# Reading a nanobody interface, substitution by substitution

One arginine stands out on the target, an aminomethyltransferase from a Tissierellia bacterium: four residues of the starting nanobody meet it at once. Around it lie hydrophobic side chains on strands and several more basic residues.

Target sequence, possibly a single domain: MAQKSGGLKRKIVGFELLDKRISRHGYEVYSENEKIGIVTTGYQSPTLQKSIGLALIDAQYAALGNEIYIDIRNKKVPAKIVSRSFYKK

Starting nanobody: EVQLVESGGGVVQPGGSLRLSCAASGSISSAEFMAWYRQAPGKQRELVALIDSDGDTDSADSVKGRFTISRVNAKDTVYLQMNSLRPEDTALYYCYMLRFVGDDEHSYWGQGTLVTVSS

In silico complex, binder last:
Amino acid sequence: MAQKSGGLKRKIVGFELLDKRISRHGYEVYSENEKIGIVTTGYQSPTLQKSIGLALIDAQYAALGNEIYIDIRNKKVPAKIVSRSFYKK
Amino acid sequence: EVQLVESGGGVVQPGGSLRLSCAASGSISSAEFMAWYRQAPGKQRELVALIDSDGDTDSADSVKGRFTISRVNAKDTVYLQMNSLRPEDTALYYCYMLRFVGDDEHSYWGQGTLVTVSS
């Protein structure tokens, strides 16, 4: 019967990288210099021709359009939060 | 420590169905993310389907409409119903759970169950 109250601490969000690099499960997500979550999947979308993924992040940063950074092999790569859906139309 | 044990894999013909089960040794009610991933030989592990803390689900486009994730908290079990299987679905399927203790994330992986789709 556990019910999540309206104060969700973390949310799954979609993101697009502003770069050709591909994020992977377990990569860290940052806002400025703070770790805010982790990537749950990433891949190059052949339809969108963009590097996209999903991440579980601190809910306060989850607004659509927010800029976040994915740490890819020690480089903070900019990404933009988009609709959560896997490869949504 | 939570252990995840997958079962239900096997050999099946194209177009067939399988249901995978992932039994947890502890409660899954606090998990913020549960999912199935798969890995074919020589390829990257990829997310197949997820269920979040609100019970909402998503699946990868390559399996959308064919695979359905579900969870039964009373049994501490997550399922993957796989219909209309194709040879490209052949892979080792892993159950995954992510939960937080405070701000510390804890990841748990099963050992995997093999699904082979061939005629």

Numbering runs sequentially along each chain, without an antibody scheme. That arginine is the target's Arg10, contacted by the binder's CDR1 and CDR3. CDR2 reaches the target's Arg84, while framework residues cover its His25.

All structures and outcomes here are computed, and none has been measured. Each trial modifies the running best, and its substitutions carry forward only if it does better.

## Trial 1: p.Leu50Arg

The binder's Leu50, in CDR2, grazes the target's Leu54 and Arg84. How does arginine here alter recognition?

Predicted recognition worsens greatly, and no reliable complex emerges. A positive charge probably suits neither the hydrophobic neighbour nor the basic one.

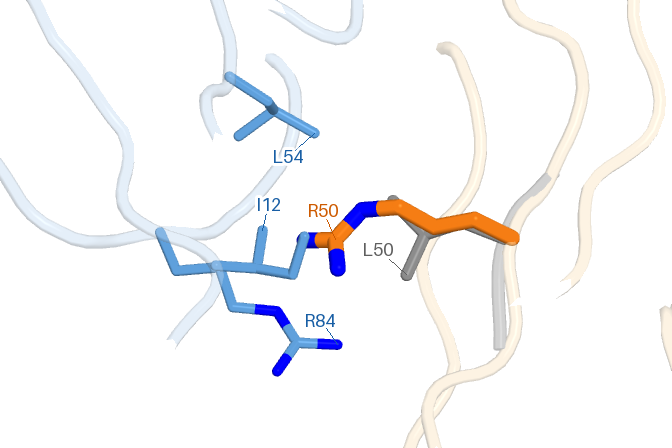
p.Leu50Arg laid onto the earlier pose, with the old side chain gray, the new one orange and target Ile12, Leu54 and Arg84 blue. Each close-up shows one of several predicted models, with close polar atoms joined by dashes; the text follows the consensus of the predictions, so the two can differ.

## Trial 2: p.Leu50Phe and p.Asp52Glu

Near the lightly engaged Leu50, the binder's Asp52 forms a salt bridge with the target's Arg84. Do these CDR2 substitutions hurt binding?

No, they are predicted to help, and the variant becomes the running best. Phe50 packs against the target's Ile12, Leu54, Arg84 and Phe86. Glu52 keeps the bridge, rests against the target's Ile12 and hydrogen-bonds to its backbone. The binder's Asp56 also gains a bridge to Arg84. Both larger side chains seem to close gaps, though their contributions cannot be separated.

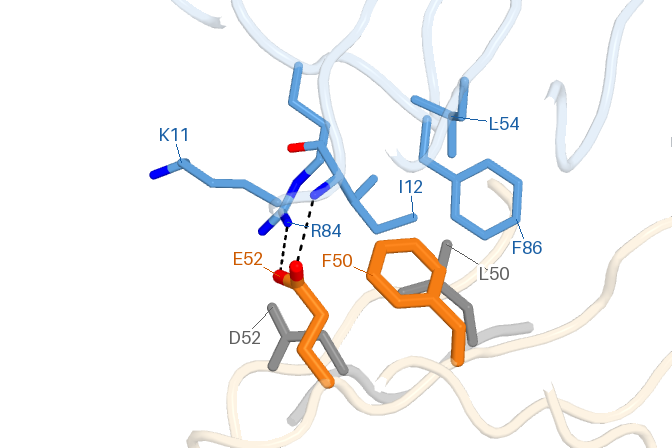
p.Leu50Phe and p.Asp52Glu with target Ile12, Leu54, Arg84 and Phe86.

## Trial 3: p.Asp58Ser, p.Ser59Thr and p.Gly102Ser

In CDR2, Asp58 pairs with the target's Arg84 and contacts its Phe86, which the binder's Ser59 skims. The backbone of CDR3's Gly102 hydrogen-bonds to the target's Arg10. Is complex formation favoured or disfavoured?

Neither, in the prediction, so the running best stands. The binder shifts: Ser58 hydrogen-bonds to Arg84, and its Leu47 and Phe50 reach the target's Tyr87. However, position 102 loses its hold and Asp56 its salt bridge. Gains and losses may cancel.

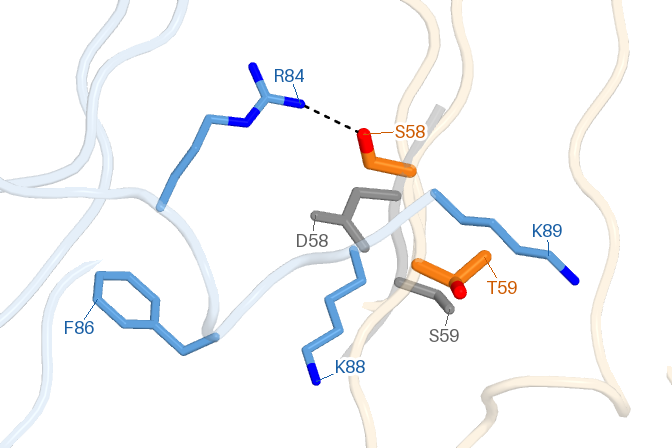
p.Asp58Ser and p.Ser59Thr with target Arg84, Phe86, Lys88 and Lys89.

## Trial 4: p.Asp56Tyr

The binder's Asp56, in CDR2, forms a salt bridge with the target's Arg84. Is the tyrosine variant a stronger or weaker binder?

It is predicted to be far weaker, with no dependable placement. The previous trial lost this bridge without a net penalty, so the ring's bulk may matter more than the missing charge.

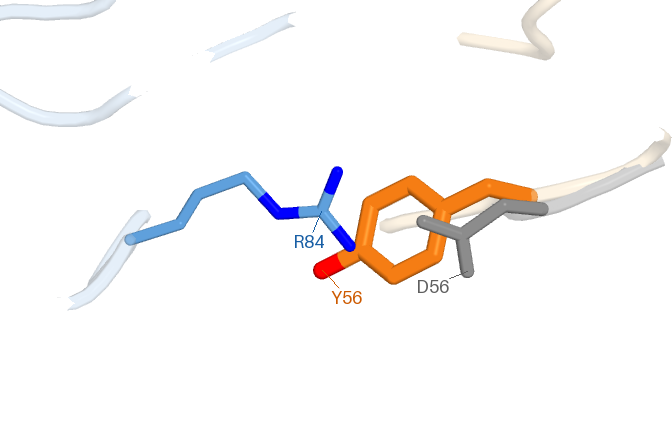
p.Asp56Tyr laid onto the earlier pose beside target Arg84.

## Trial 5: p.Ser107Asn

CDR3's Ser107 makes no lasting contact with the target. Is the binder improved by asparagine?

It appears not; predicted binding stays about level, and serine remains. Asn107 only brushes the target's His25 and Ile38, while the binder's Leu98 picks up contact with Ile38. This position probably sits too near the edge to contribute much.

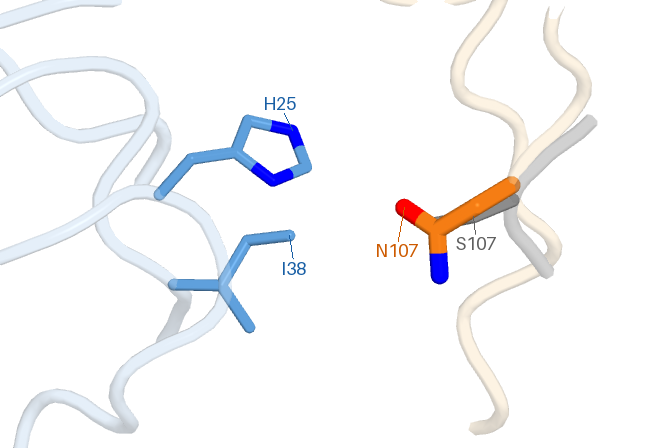
p.Ser107Asn with target His25 and Ile38.

## Trial 6: p.Phe50Val and p.Asp58Val

The binder's Phe50 covers the target's Ile12, Leu54, Arg84 and Phe86, and its Asp58 pairs with Arg84. Would it bind better or worse with two valines?

Much worse, by prediction, with no convincing pose. Valine offers neither the ring's reach nor a polar partner for arginine, and either loss could be responsible.

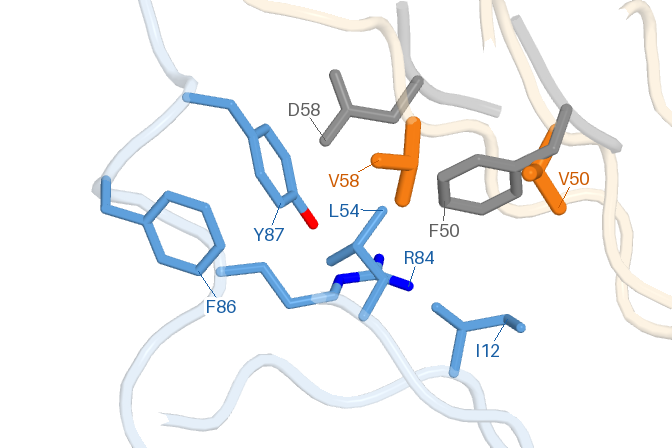
p.Phe50Val and p.Asp58Val with target Ile12, Leu54, Arg84 and Phe86.

## Trial 7: p.Asp54Val, p.Ser59Val and p.Phe100Tyr

CDR2's Asp54 rests against the target's Leu8, and Ser59 skims its Phe86. CDR3's Phe100 lies against the target's Arg10 and Leu56. How does this set alter recognition?

Modelled recognition falls sharply, leaving no trustworthy complex. Tyrosine's hydroxyl may be unwelcome beside Leu56, but the two valines are suspects too.

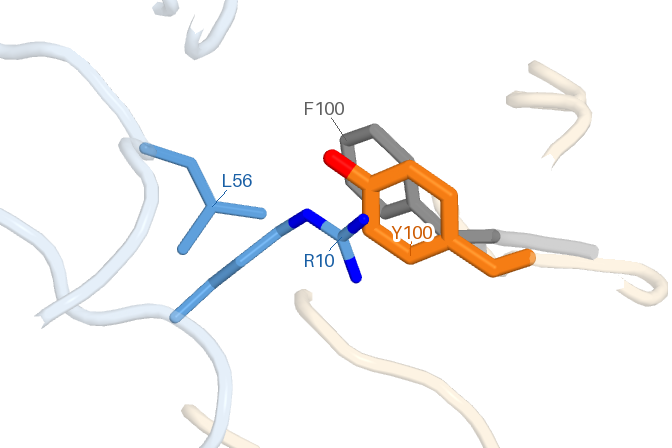
p.Phe100Tyr laid onto the earlier pose with target Arg10 and Leu56.

## Trial 8: p.Glu32Ser, p.Asp58Gln and p.Tyr96Phe

CDR1's Glu32 and CDR2's Asp58 form salt bridges with the target's Arg10 and Arg84, respectively. CDR3's Tyr96 packs against the target's His25 and hydrogen-bonds to it. Do the substitutions hurt binding?

Yes, predicted binding drops. Ser32 merely grazes the target's Leu56, Gln58 holds Arg84 through a hydrogen bond and packing, and Phe96 keeps only its packing on His25. Giving up two salt bridges and tyrosine's hydrogen bond together plausibly explains the decline.

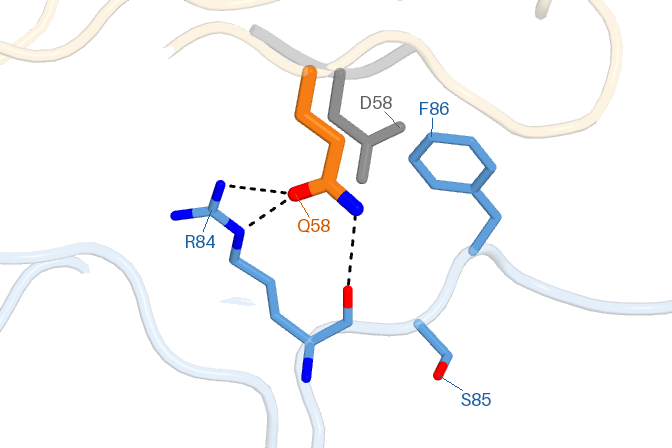
p.Asp58Gln with target Arg84, Ser85 and Phe86.

## Trial 9: p.Phe33Asn, p.Phe50Val and p.Phe100Val

CDR1's Phe33 sits on the target's Ile12 and Thr40. The binder's Phe50 shares Ile12 and reaches Leu54, while its Phe100 covers the target's Arg10 and Leu56. Is complex formation favoured or disfavoured?

It is strongly disfavoured in the model, which finds no credible pose. Removing three rings probably strips much of the cover from the target's hydrophobic strands.

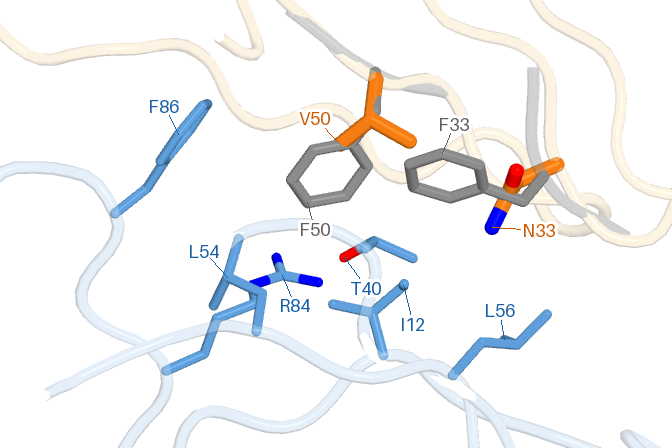
p.Phe50Val and p.Phe33Asn laid onto the earlier pose with target Ile12, Thr40 and Leu54.

## Trial 10: p.Phe50Leu and p.Gly102Arg

The binder's Phe50 lies against the target's Ile12, Leu54, Arg84 and Phe86, and its Gly102 backbone bonds to the target's Arg10. Is this variant stronger or weaker than the running best?

It is predicted to be weaker. Leu50 keeps only glancing contact with all four neighbours, and Arg102 finds no steady partner. A new bridge from the binder's Glu52 to the target's Lys11 does not compensate. Looser packing and added positive charge may both contribute.

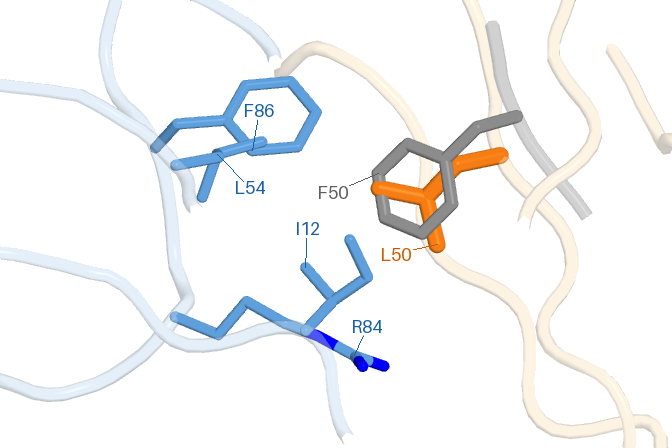
p.Phe50Leu with target Ile12, Leu54, Arg84 and Phe86.

## Trial 11: p.Phe33Val and p.Asp56Gln

The binder's Phe33 covers the target's Ile12 and Thr40, and its Asp56 pairs with the target's Arg84. Is the binder improved?

It appears not; predicted binding worsens greatly, and the pose becomes uncertain. Valine may leave a gap over the strands, although the longer, uncharged glutamine could also be at fault.

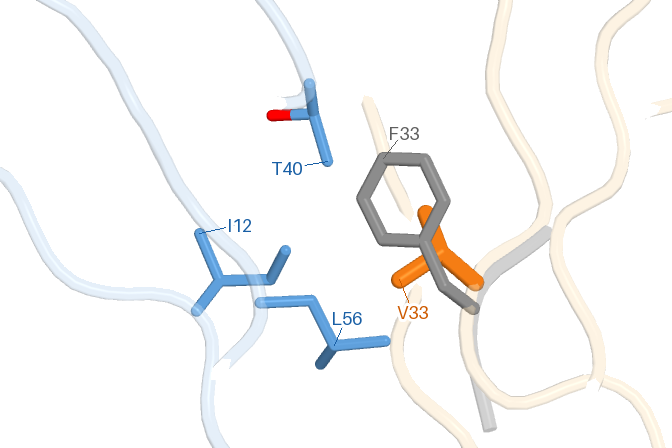
p.Phe33Val with target Ile12, Thr40 and Leu56.

## Trial 12: p.Glu32Lys and p.Leu98Tyr

The binder's Glu32 pairs with the target's Arg10, and CDR3's Leu98 contacts the target's Leu56. Would it bind better or worse after these substitutions?

Far worse, the prediction suggests, with no reliable placement. Lysine would turn attraction to Arg10 into repulsion, and tyrosine may crowd the space over Leu56.

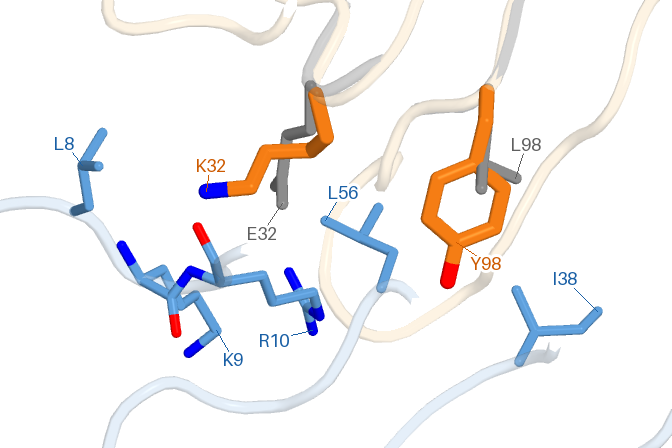
p.Leu98Tyr and p.Glu32Lys laid onto the earlier pose with target Arg10, Ile38 and Leu56.

## Trial 13: p.Asp56Ser, p.Asp58Ser and p.Ser59Trp

The binder's Asp56 and Asp58 both bridge to the target's Arg84, while its Ser59 skims the target's Phe86. How do these CDR2 substitutions alter recognition?

Predicted recognition improves, making this the running best. Ser58 hydrogen-bonds to Arg84. Ser56 and Trp59 pack against the target's Lys89, and Trp59 makes a backbone-to-backbone hydrogen bond with its Lys88. The binder's Leu47 and Phe50 engage the target's Tyr87.

Those Tyr87 contacts also accompanied Ser58 in trial 3, without a net gain. A better grip on the target's tail, with Gly102 retained, may make the difference, but no substitution is isolated.

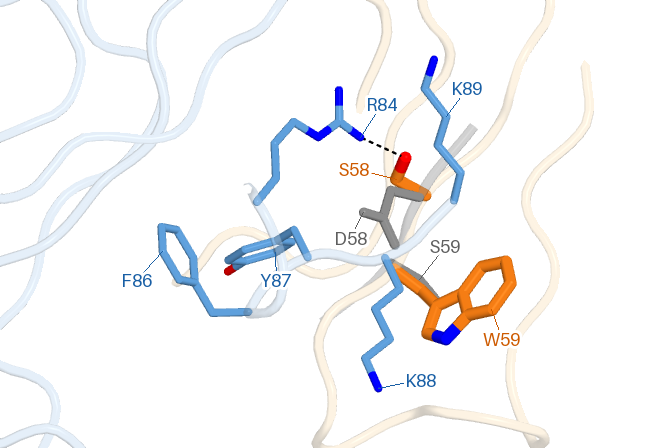
p.Asp58Ser and p.Ser59Trp with target Arg84, Tyr87, Lys88 and Lys89.

## Trial 14: p.Ser56Tyr, p.Ser58Ile and p.Phe100Trp

The binder's Ser56 touches the target's Lys89, its Ser58 bonds to Arg84, and its Phe100 covers the target's Arg10 and Leu56. Do these substitutions hurt binding?

Yes, severely in the prediction, which yields no dependable complex. All three add bulk, and isoleucine cannot replace serine's side-chain hydrogen bond. Tyr56 is a suspect, having fared badly alone in trial 4.

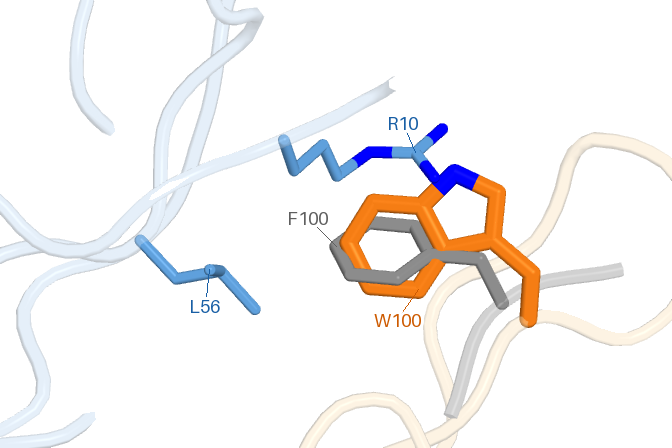
p.Phe100Trp laid onto the earlier pose with target Arg10 and Leu56.

## Trial 15: p.Phe33Asn, p.Phe50Pro and p.Phe100Met

The binder's Phe33 and Phe50 share the target's Ile12, with Phe50 now also reaching its Tyr87. The binder's Phe100 covers Arg10 and Leu56. Is complex formation favoured or disfavoured?

It is predicted to be heavily disfavoured, and no clear pose remains. As in trial 9, three rings disappear together, and proline may also distort the binder's strand.

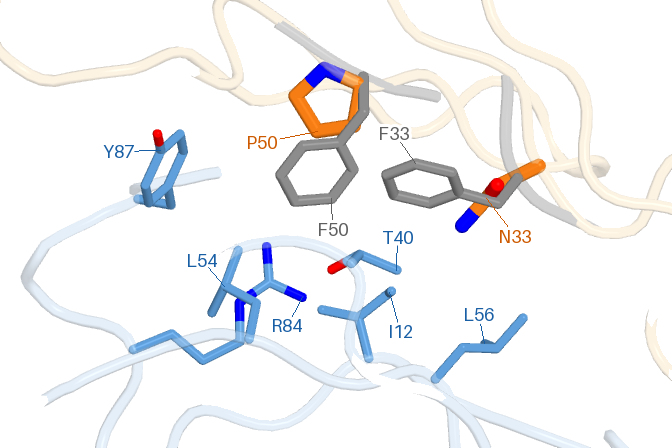
p.Phe50Pro and p.Phe33Asn laid onto the earlier pose with target Ile12, Thr40, Leu54 and Tyr87.

## Trial 16: p.Phe50Leu, p.Ser58Asp and p.Trp59Ser

The binder's Phe50 spans the target's Ile12, Leu54, Arg84 and Tyr87. Its Ser58 bonds to Arg84, and its Trp59 engages the target's Lys88 and Lys89. Is restoring the starting residues a route to stronger or weaker binding?

Much weaker, as modelled, with no convincing complex. All three worked in the starting design, so context seems to matter: with Ser56 in place, the binder may depend on the packing and tail contacts these reversions would remove.

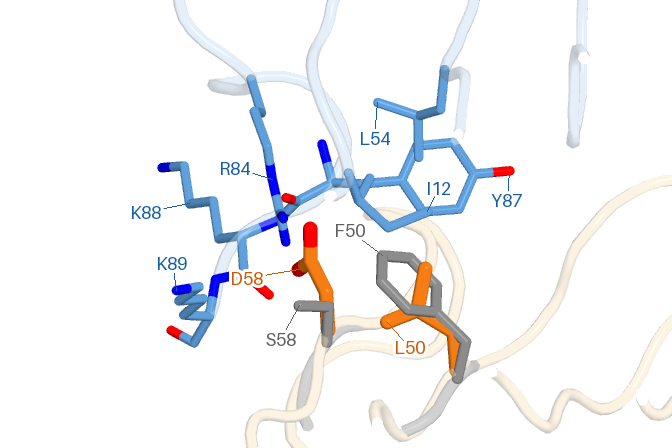
p.Phe50Leu and p.Ser58Asp laid onto the earlier pose with target Ile12, Leu54, Arg84 and Tyr87.

## Trial 17: p.Ser56Asn, p.Ser58Arg and p.Tyr96Val

The binder's Ser56, Ser58 and Tyr96 contact the target's Lys89, Arg84 and His25, respectively. Is the binder improved?

It appears not; predicted binding collapses, with no credible placement. Arg58 would bring a like charge to Arg84, and valine lacks tyrosine's ring and hydroxyl. The role of Asn56 is unclear.

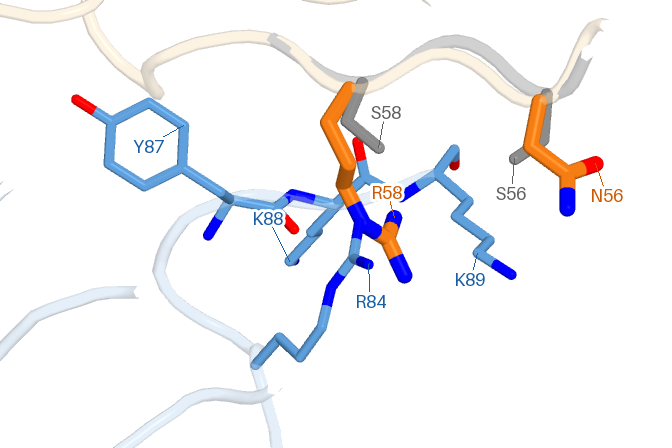
p.Ser58Arg and p.Ser56Asn laid onto the earlier pose with target Arg84, Tyr87 and Lys89.

## Trial 18: p.Leu98Ile

CDR3's Leu98 rests against the target's Leu56. Would the binder bind better or worse with isoleucine?

Better, by prediction, and this becomes the running best. Ile98 keeps the same partner. Elsewhere, the binder's Arg45 meets the target's His25 and its Asp54 bridges to the target's Lys89, while Tyr96 and Trp59 stop packing on those two residues. Earlier branching of the side chain may subtly reseat the binder, but the contacts do not clearly explain the gain.

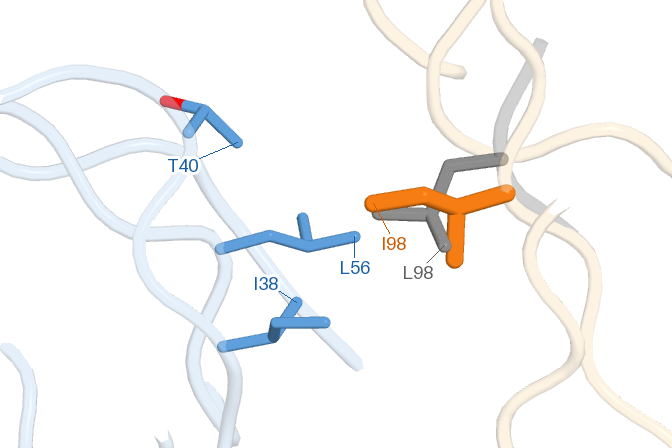
p.Leu98Ile with target Ile38, Thr40 and Leu56.

## Trial 19: p.Phe33Gln and p.Phe50Tyr

The binder's Phe33 covers the target's Ile12 and Thr40, and its Phe50 covers Ile12, Leu54 and Tyr87. How do these substitutions alter recognition?

Predicted recognition worsens sharply, leaving no trustworthy pose. Both bring polar groups to a largely hydrophobic patch, where shedding water is probably costly.

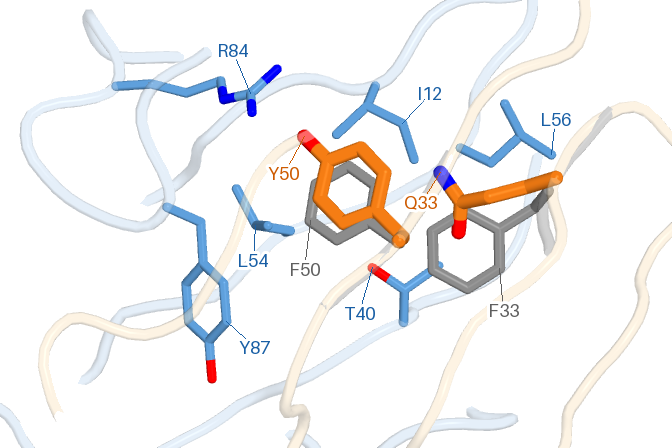
p.Phe33Gln and p.Phe50Tyr laid onto the earlier pose with target Ile12, Thr40, Leu54 and Tyr87.

## The resulting design

The overall best comes from trial 18 and carries p.Leu50Phe, p.Asp52Glu, p.Asp56Ser, p.Asp58Ser, p.Ser59Trp and p.Leu98Ile. Its interface is modelled with confidence, and its predicted binding far exceeds that of the starting nanobody.

Final sequence: EVQLVESGGGVVQPGGSLRLSCAASGSISSAEFMAWYRQAPGKQRELVAFIESDGSTSWADSVKGRFTISRVNAKDTVYLQMNSLRPEDTALYYCYMIRFVGDDEHSYWGQGTLVTVSS

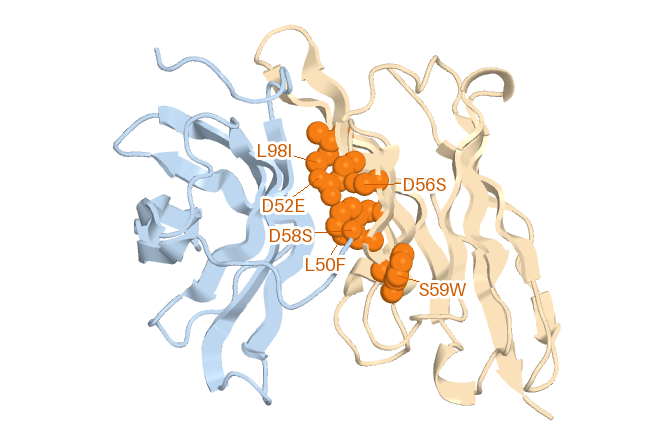
The final complex, with the target pale blue, the binder pale orange and side chains that differ from the start as orange spheres.

## What this target wants

The predictions favour hydrophobic cover over the target's Ile12, Leu54 and Leu56, supplied by the binder's Phe33, Phe50, Phe100 and Ile98. Every variant replacing one of those phenylalanines fares worse, though always with other substitutions present.

Around that core, they favour acidic partners for basic residues: the binder's Glu32 and Asp103 for the target's Arg10, Glu52 for Arg84, Asp54 for Lys89 and Glu105 for Lys35. The binder's Gly102 adds a backbone bond to Arg10, and its framework Tyr37, Arg45 and Trp109 cover the target's His25.

More salt bridges are not always better. Small serines at binder positions 56 and 58, introduced with Trp59, help the binder engage the target's tail in the models, although Trp59 has no clear contact in the final complex.

The predictions argue against positive charge facing the target's Arg10 or Arg84, bulk at binder position 56, and smaller or more polar replacements for the three phenylalanines.